# Tuning a minibinder against ribosome-binding factor A

The target is ribosome-binding factor A from Oceanospirillales: MSREFKRTDRIGEQLQKELAQLIQFQVKDPRLGMVTVNHVRISPDLGHADVFVTVLGKDSEAEAKDDLAVLNSATGFLRREVGKAIKMRVLPQLRFRYDTSLVQGQKLSSLIEKAVSEDKARNQDDSADQNQQED

The starting design is an 86-residue minibinder: SSLREQVLEKFAEEAGKEGQLIPEAIYKRFMKYLGKLSDEKLREILKDDKLIKEAVEYLKRYNQAETEEEGKKVLRDFDRFLEENQ

A model of the two together, with the target as the first chain:
Amino acid sequence: MSREFKRTDRIGEQLQKELAQLIQFQVKDPRLGMVTVNHVRISPDLGHADVFVTVLGKDSEAEAKDDLAVLNSATGFLRREVGKAIKMRVLPQLRFRYDTSLVQGQKLSSLIEKAVSEDKARNQDDSADQNQQED
Amino acid sequence: SSLREQVLEKFAEEAGKEGQLIPEAIYKRFMKYLGKLSDEKLREILKDDKLIKEAVEYLKRYNQAETEEEGKKVLRDFDRFLEENQ
Repeated sequence: MSREFKRTDRIGEQLQKELAQLIQFQVKDPRLGMVTVNHVRISPDLGHADVFVTVLGKDSEAEAKDDLAVLNSATGFLRREVGKAIKMRVLPQLRFRYDTSLVQGQKLSSLIEKAVSEDKARNQDDSADQNQQED
Repeated sequence: SSLREQVLEKFAEEAGKEGQLIPEAIYKRFMKYLGKLSDEKLREILKDDKLIKEAVEYLKRYNQAETEEEGKKVLRDFDRFLEENQ
């Protein structure tokens, strides 16, 4: 069980590296923004790889919709080129997804900061001065 | 902007309508082709989007090809298409 997860983690890391280089150096498309490949999650049956990306200056999947469409239109090309570097019997099919983890993390941090401020205002007033960096 | 730049913009616009990524292999071939054309031919291409739409169909085939051999065949077919339209 843990061996299988470690193998797919290593494959995912290799895919992330190879796809990042491929998109940066072998794609010439003025519509495609500056794409960062954040991580790759391989399905348990090894049939699909979800490739999570962000695009510079775009903070949501809706804003990156056209970038995702462009990337997903060429999964055959991208899979073929990555296959030159990765030694697997069968490469997973690629699916590009927007990485929401940064946006969700920022929202969670904001909610935690708000809840802490409300608790300090209600229960205890003095510790807030020493936690100024949370504001 | 030059006529070549205008044709490239129209190609990128049409590829965008079809949601197609432009790999460097396709881009470089199209650039080389445009570099061989007279201004008269470039204006003809700008008036009528038929050639550009056909080029985008080769782009779609290339993006969807599942194997290296299939991809190479599409590039050869694209080269032939471009030669036939000089």

The site of interest spans two neighboring parts of the target. One runs from Phe25 to Leu32 and is mostly loop. The other is a helical stretch from Asp66 to Lys84, with Gln93 on a nearby strand.

Every structure and binding effect here is predicted by a model, not measured. Each mutant is compared with the template, the best design so far. At first that is the starting design, which has no reliable placement on the target.

## L21E

Glutamate in place of the binder's Leu21 ranks lower. It puts a charge where the loop had a hydrophobic side chain, but neither version docks convincingly, so contacts cannot explain the drop.

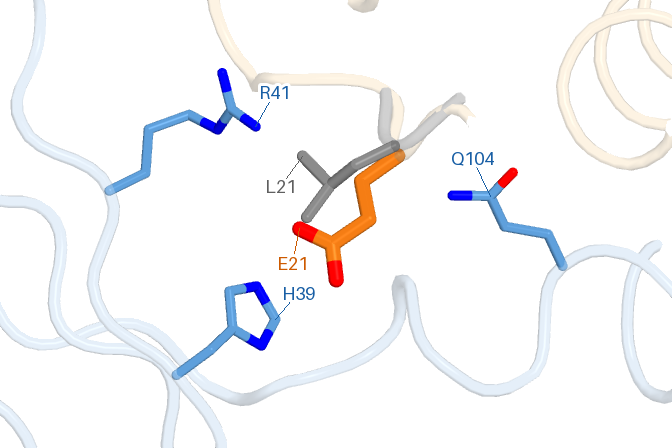
L21E near target His39, Arg41 and Gln104, with the old binder overlaid on the new pose; the old side chain is gray, the new one orange and target residues blue. Only one of the repeated predictions is pictured each time, with dashes for its possible hydrogen bonds; the discussion ignores those that don't recur across predictions.

## T67E

T67E leaves the ranking essentially unchanged. The binder remains without a dependable pose after this loop threonine becomes acidic.

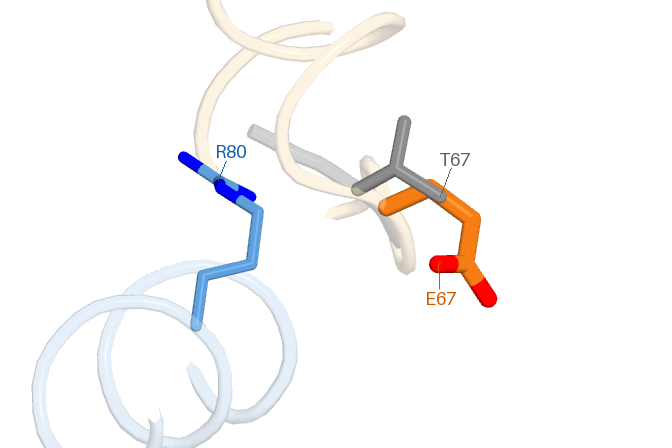
T67E with target Arg80.

## G71A

Predicted affinity holds about steady with G71A, in the binder's fifth helix. Alanine generally suits helices better than glycine does, but the placement stays uncertain.

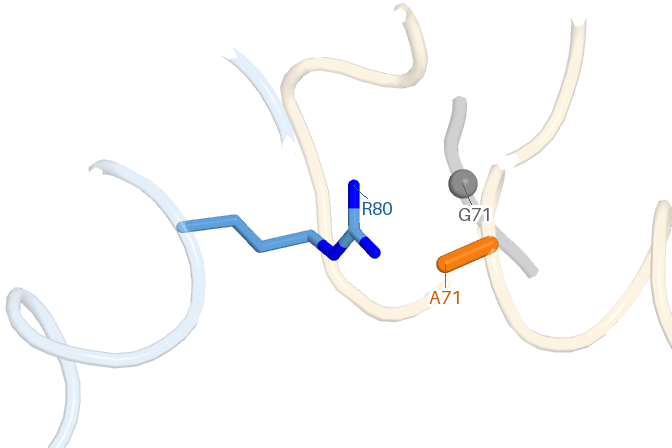
G71A with target Arg80.

## L21D

L21D is predicted to impair binding. Both acids have now fared worse than leucine in this binder loop, although there is still no trustworthy pose to show why.

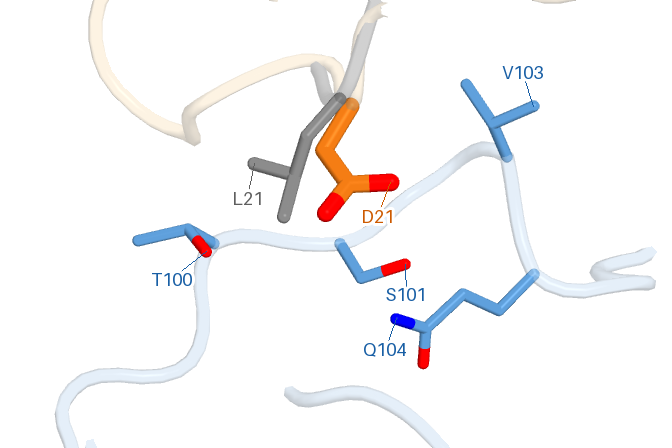
L21D near target Thr100, Ser101, Val103 and Gln104, with the old binder overlaid on the new pose.

## Q20E and Y27R

This double mutant ranks lower. It adds an acid to the binder's loop and swaps an aromatic ring in the second helix for a positive charge. The docking is unresolved, and either substitution could be responsible.

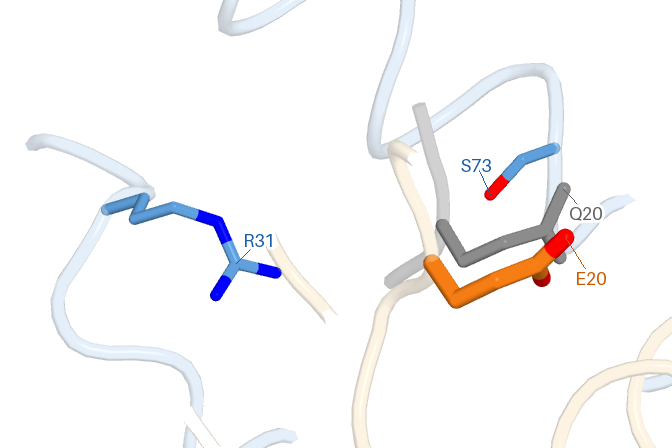
Q20E with target Arg31 and Ser73.

## I22Y and E66R

Together, I22Y and E66R are predicted to destabilize the complex. One enlarges a binder loop residue and the other reverses a charge in a different loop. No credible interface emerges, and their effects cannot be separated.

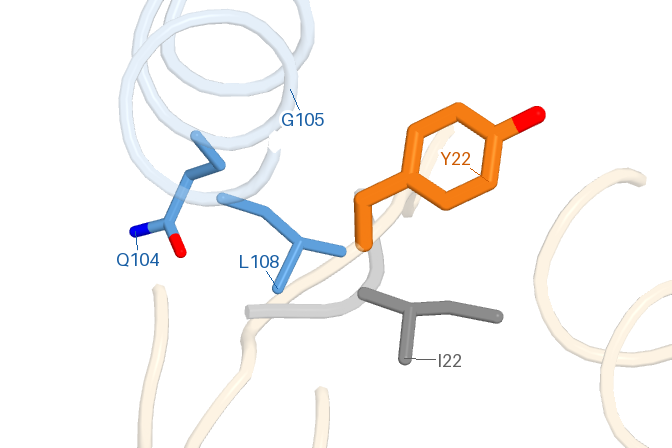
I22Y near target Gln104, Gly105 and Leu108, with the old binder overlaid on the new pose.

## A12G

A12G ranks about level with the template. Removing this methyl group from the binder's first helix leaves the pose as uncertain as before.

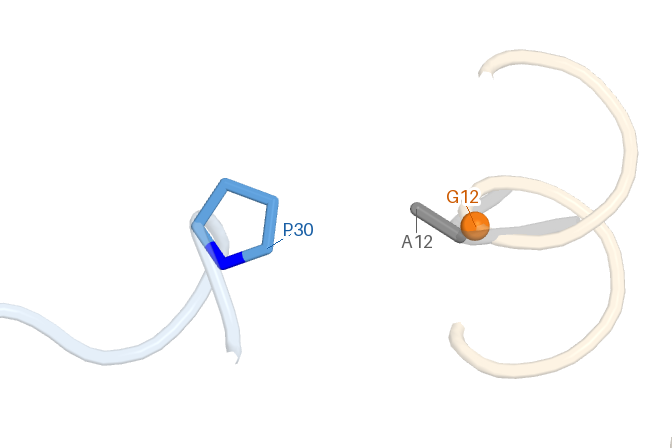
A12G with target Pro30.

## E68Q

Predicted affinity decreases with E68Q. The substitution removes a negative charge from the binder's fifth helix while keeping much the same shape. Without a settled pose, the loss cannot be traced to a contact.

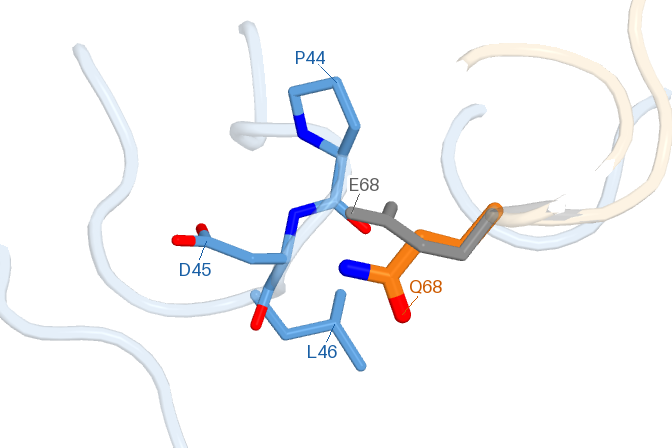
E68Q near target Pro44, Asp45 and Leu46, with the old binder overlaid on the new pose.

## A12Y

A12Y is predicted to improve binding, and it becomes the template. The binder now takes a well-defined position, with Tyr12 resting against the target's Pro30. Aromatic rings stack well on proline, and this probably supplies a foothold that alanine and glycine are too small to provide.

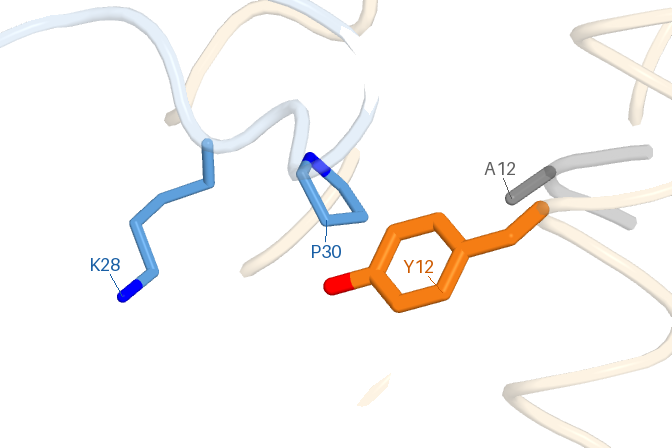
A12Y with target Lys28 and Pro30.

## L21F and E66L

The mutant carrying L21F and E66L ranks lower. In the template, the binder's Leu21 nestles among target Val27, Val70, Leu71, Ala74 and Phe77, and its backbone hydrogen-bonds to Ser73. Phenylalanine loses Val70, Leu71 and that bond. Binder position 66 only grazes the target, at Arg79 and Arg80 before and at Arg80 afterward.

Elsewhere, the binder's Gly19 lets go of Ser73 and its Asn63 leaves Ala74 and Phe77, although its Glu68 reaches Lys84. The ring may be too bulky for the pocket, but E66L could share the blame.

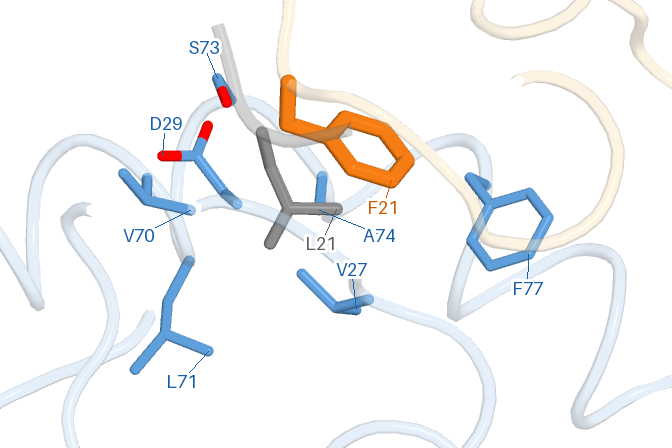
L21F with target Val27, Val70, Leu71, Ser73, Ala74 and Phe77.

## I22F

I22F makes little difference to predicted affinity, so the template keeps isoleucine. Both residues lie against target Asp29 and use their backbone to hydrogen-bond with Asp29 and the main chain of Lys28. That reliance on backbone may explain why the swap is tolerated. The binder's Tyr12 gains a hydrogen bond to the Lys28 backbone, with no evident benefit.

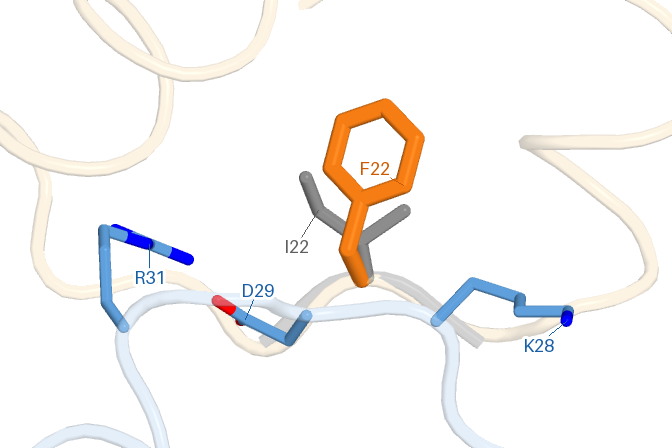
I22F with target Lys28, Asp29 and Arg31.

## L21Q

Predicted affinity falls sharply with L21Q, and the binder loses its defined pose. Glutamine is close to leucine in size, but its polar amide would probably find few partners in the greasy pocket around target Val27, Val70 and Phe77. The same mismatch could apply to the two acids tried here.

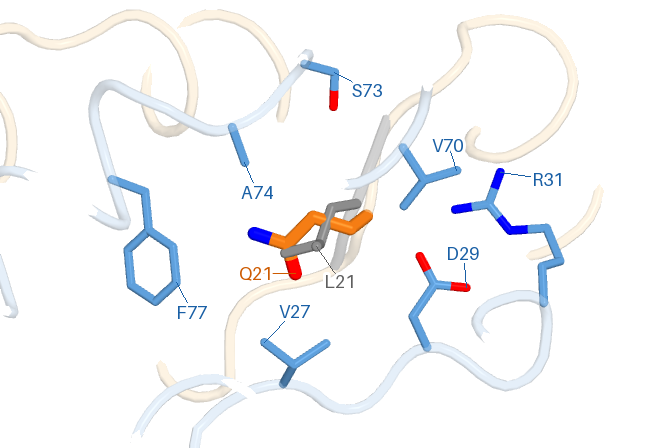
L21Q overlaid on the template's pose, near target Val27, Val70, Ala74 and Phe77.

## E24K

E24K, in the binder's second helix, is predicted to stabilize the complex and is carried forward. Like glutamate, lysine leans on target Gln26 and shares a main-chain hydrogen bond with it. The contact with Lys28 disappears, while the binder's Glu68 now meets target Lys84. These changes do not clearly explain the gain, since the lysine forms no salt bridge.

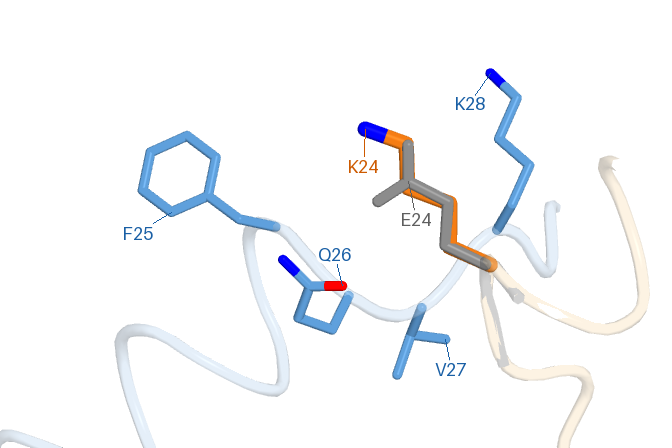
E24K with target Phe25, Gln26, Val27 and Lys28.

## G16A and Q20E

This pair ranks far lower, and the binder can no longer be placed reliably. In the template, the binder's Gly16 brushes target Arg31 from the first helix, and the backbone of its Gln20 hydrogen-bonds to the same arginine. An added methyl might crowd that approach. However, Q20E has now appeared in two lower-ranking mutants, and neither substitution is tested alone.

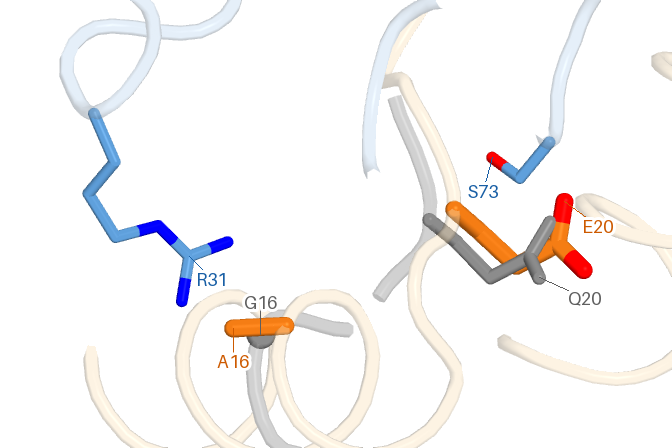
G16A and Q20E with target Arg31 and Ser73.

## G19K

Predicted affinity increases with G19K, which joins the template. The binder's Gly19 offers only a backbone hydrogen bond to target Ser73. Lysine keeps it, lies across Ala69 and forms a salt bridge with Asp66. Its shape likely suits the spot, with a hydrocarbon stem to cover the alanine and a positive tip to reach the acid.

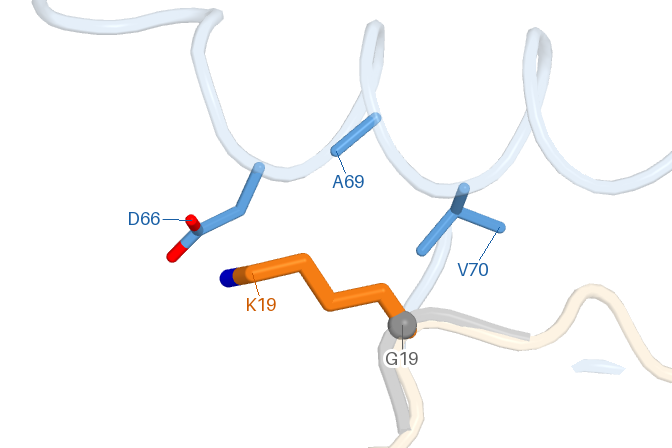
G19K with target Asp66, Ala69 and Val70.

## L21I

L21I is predicted to impair binding severely. Isoleucine still touches target Val27, Val70 and Ala74 and adds Leu32, but it loses Phe77 and the backbone hydrogen bond to Ser73. The two side chains are isomers, so hydrophobicity alone seems insufficient. Branching next to the backbone probably changes how the binder's loop seats in the pocket.

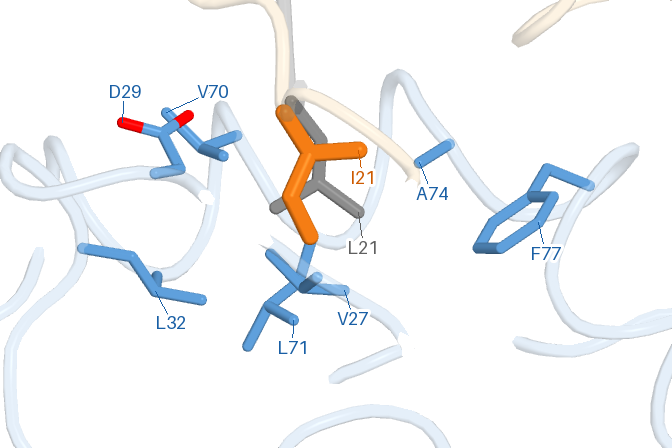
L21I with target Val27, Leu32, Val70, Ala74 and Phe77.

## I22T and E66Q

The combination of I22T and E66Q ranks higher and becomes the template. The binder's Thr22 preserves isoleucine's backbone bonds to target Lys28 and Asp29, and still sits against Asp29. Its Gln66 skims Gly76 and Gln93 as well as Arg79 and Arg80.

The hydrogen bond from binder Tyr12 to the Lys28 backbone returns, though it brought no gain with I22F. A small polar residue may suit the charged surroundings of position 22, but neither substitution can be credited alone.

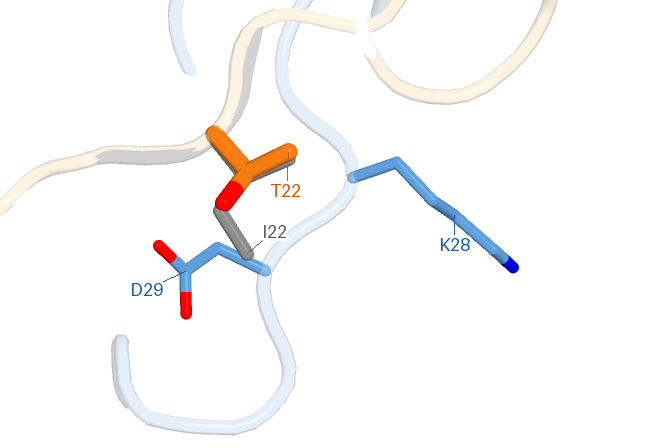
I22T with target Lys28 and Asp29.

## The resulting design

The best design carries A12Y, G19K, I22T, E24K and E66Q: SSLREQVLEKFYEEAGKEKQLTPKAIYKRFMKYLGKLSDEKLREILKDDKLIKEAVEYLKRYNQAQTEEEGKKVLRDFDRFLEENQ

It ranks far above the starting design, and its interface is predicted with confidence.

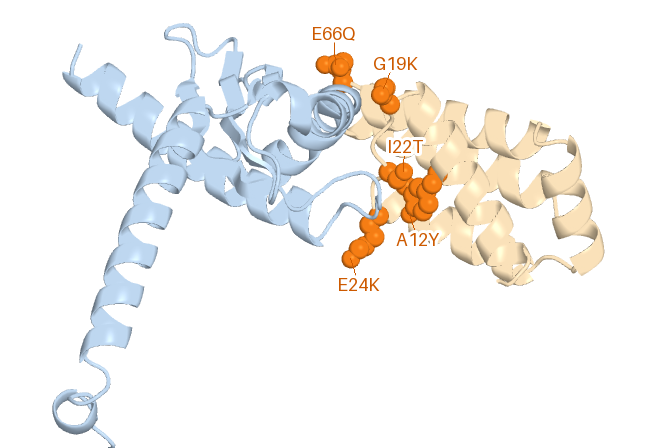
The whole final complex, with the target pale blue, the binder pale orange and side chains that differ from the start as orange spheres.

## What this target wants

The predictions favor a binder loop that bridges the target's loop and helical stretch, centered on leucine at binder position 21. In the final model, Leu21 contacts target Val27, Asp29, Val70 and Ala74 and holds Ser73 through its backbone. Around it, they favor tyrosine at position 12 against target Pro30 and lysine at 19 reaching Asp66. Lysine is also preferred to glutamate at 24, for less obvious reasons.

Binder position 22 works largely through backbone bonds to target Lys28 and Asp29 and accepts varied side chains, with threonine favored alongside glutamine at 66. Binder Pro23 and Tyr62 cover target Phe77, Tyr27 rests on Lys28, and Asn63 pairs with the backbone of Gly76 and Phe77, though none of these is tested alone. An acid at binder position 68 looks worth keeping, since it ends up in a salt bridge with target Lys84.

Above all, the predictions argue against replacing the binder's Leu21, whether with an acid, an amide or even isoleucine. Phenylalanine there, Ala16, Glu20 and Arg27 also call for caution, although each is seen only in a double mutant.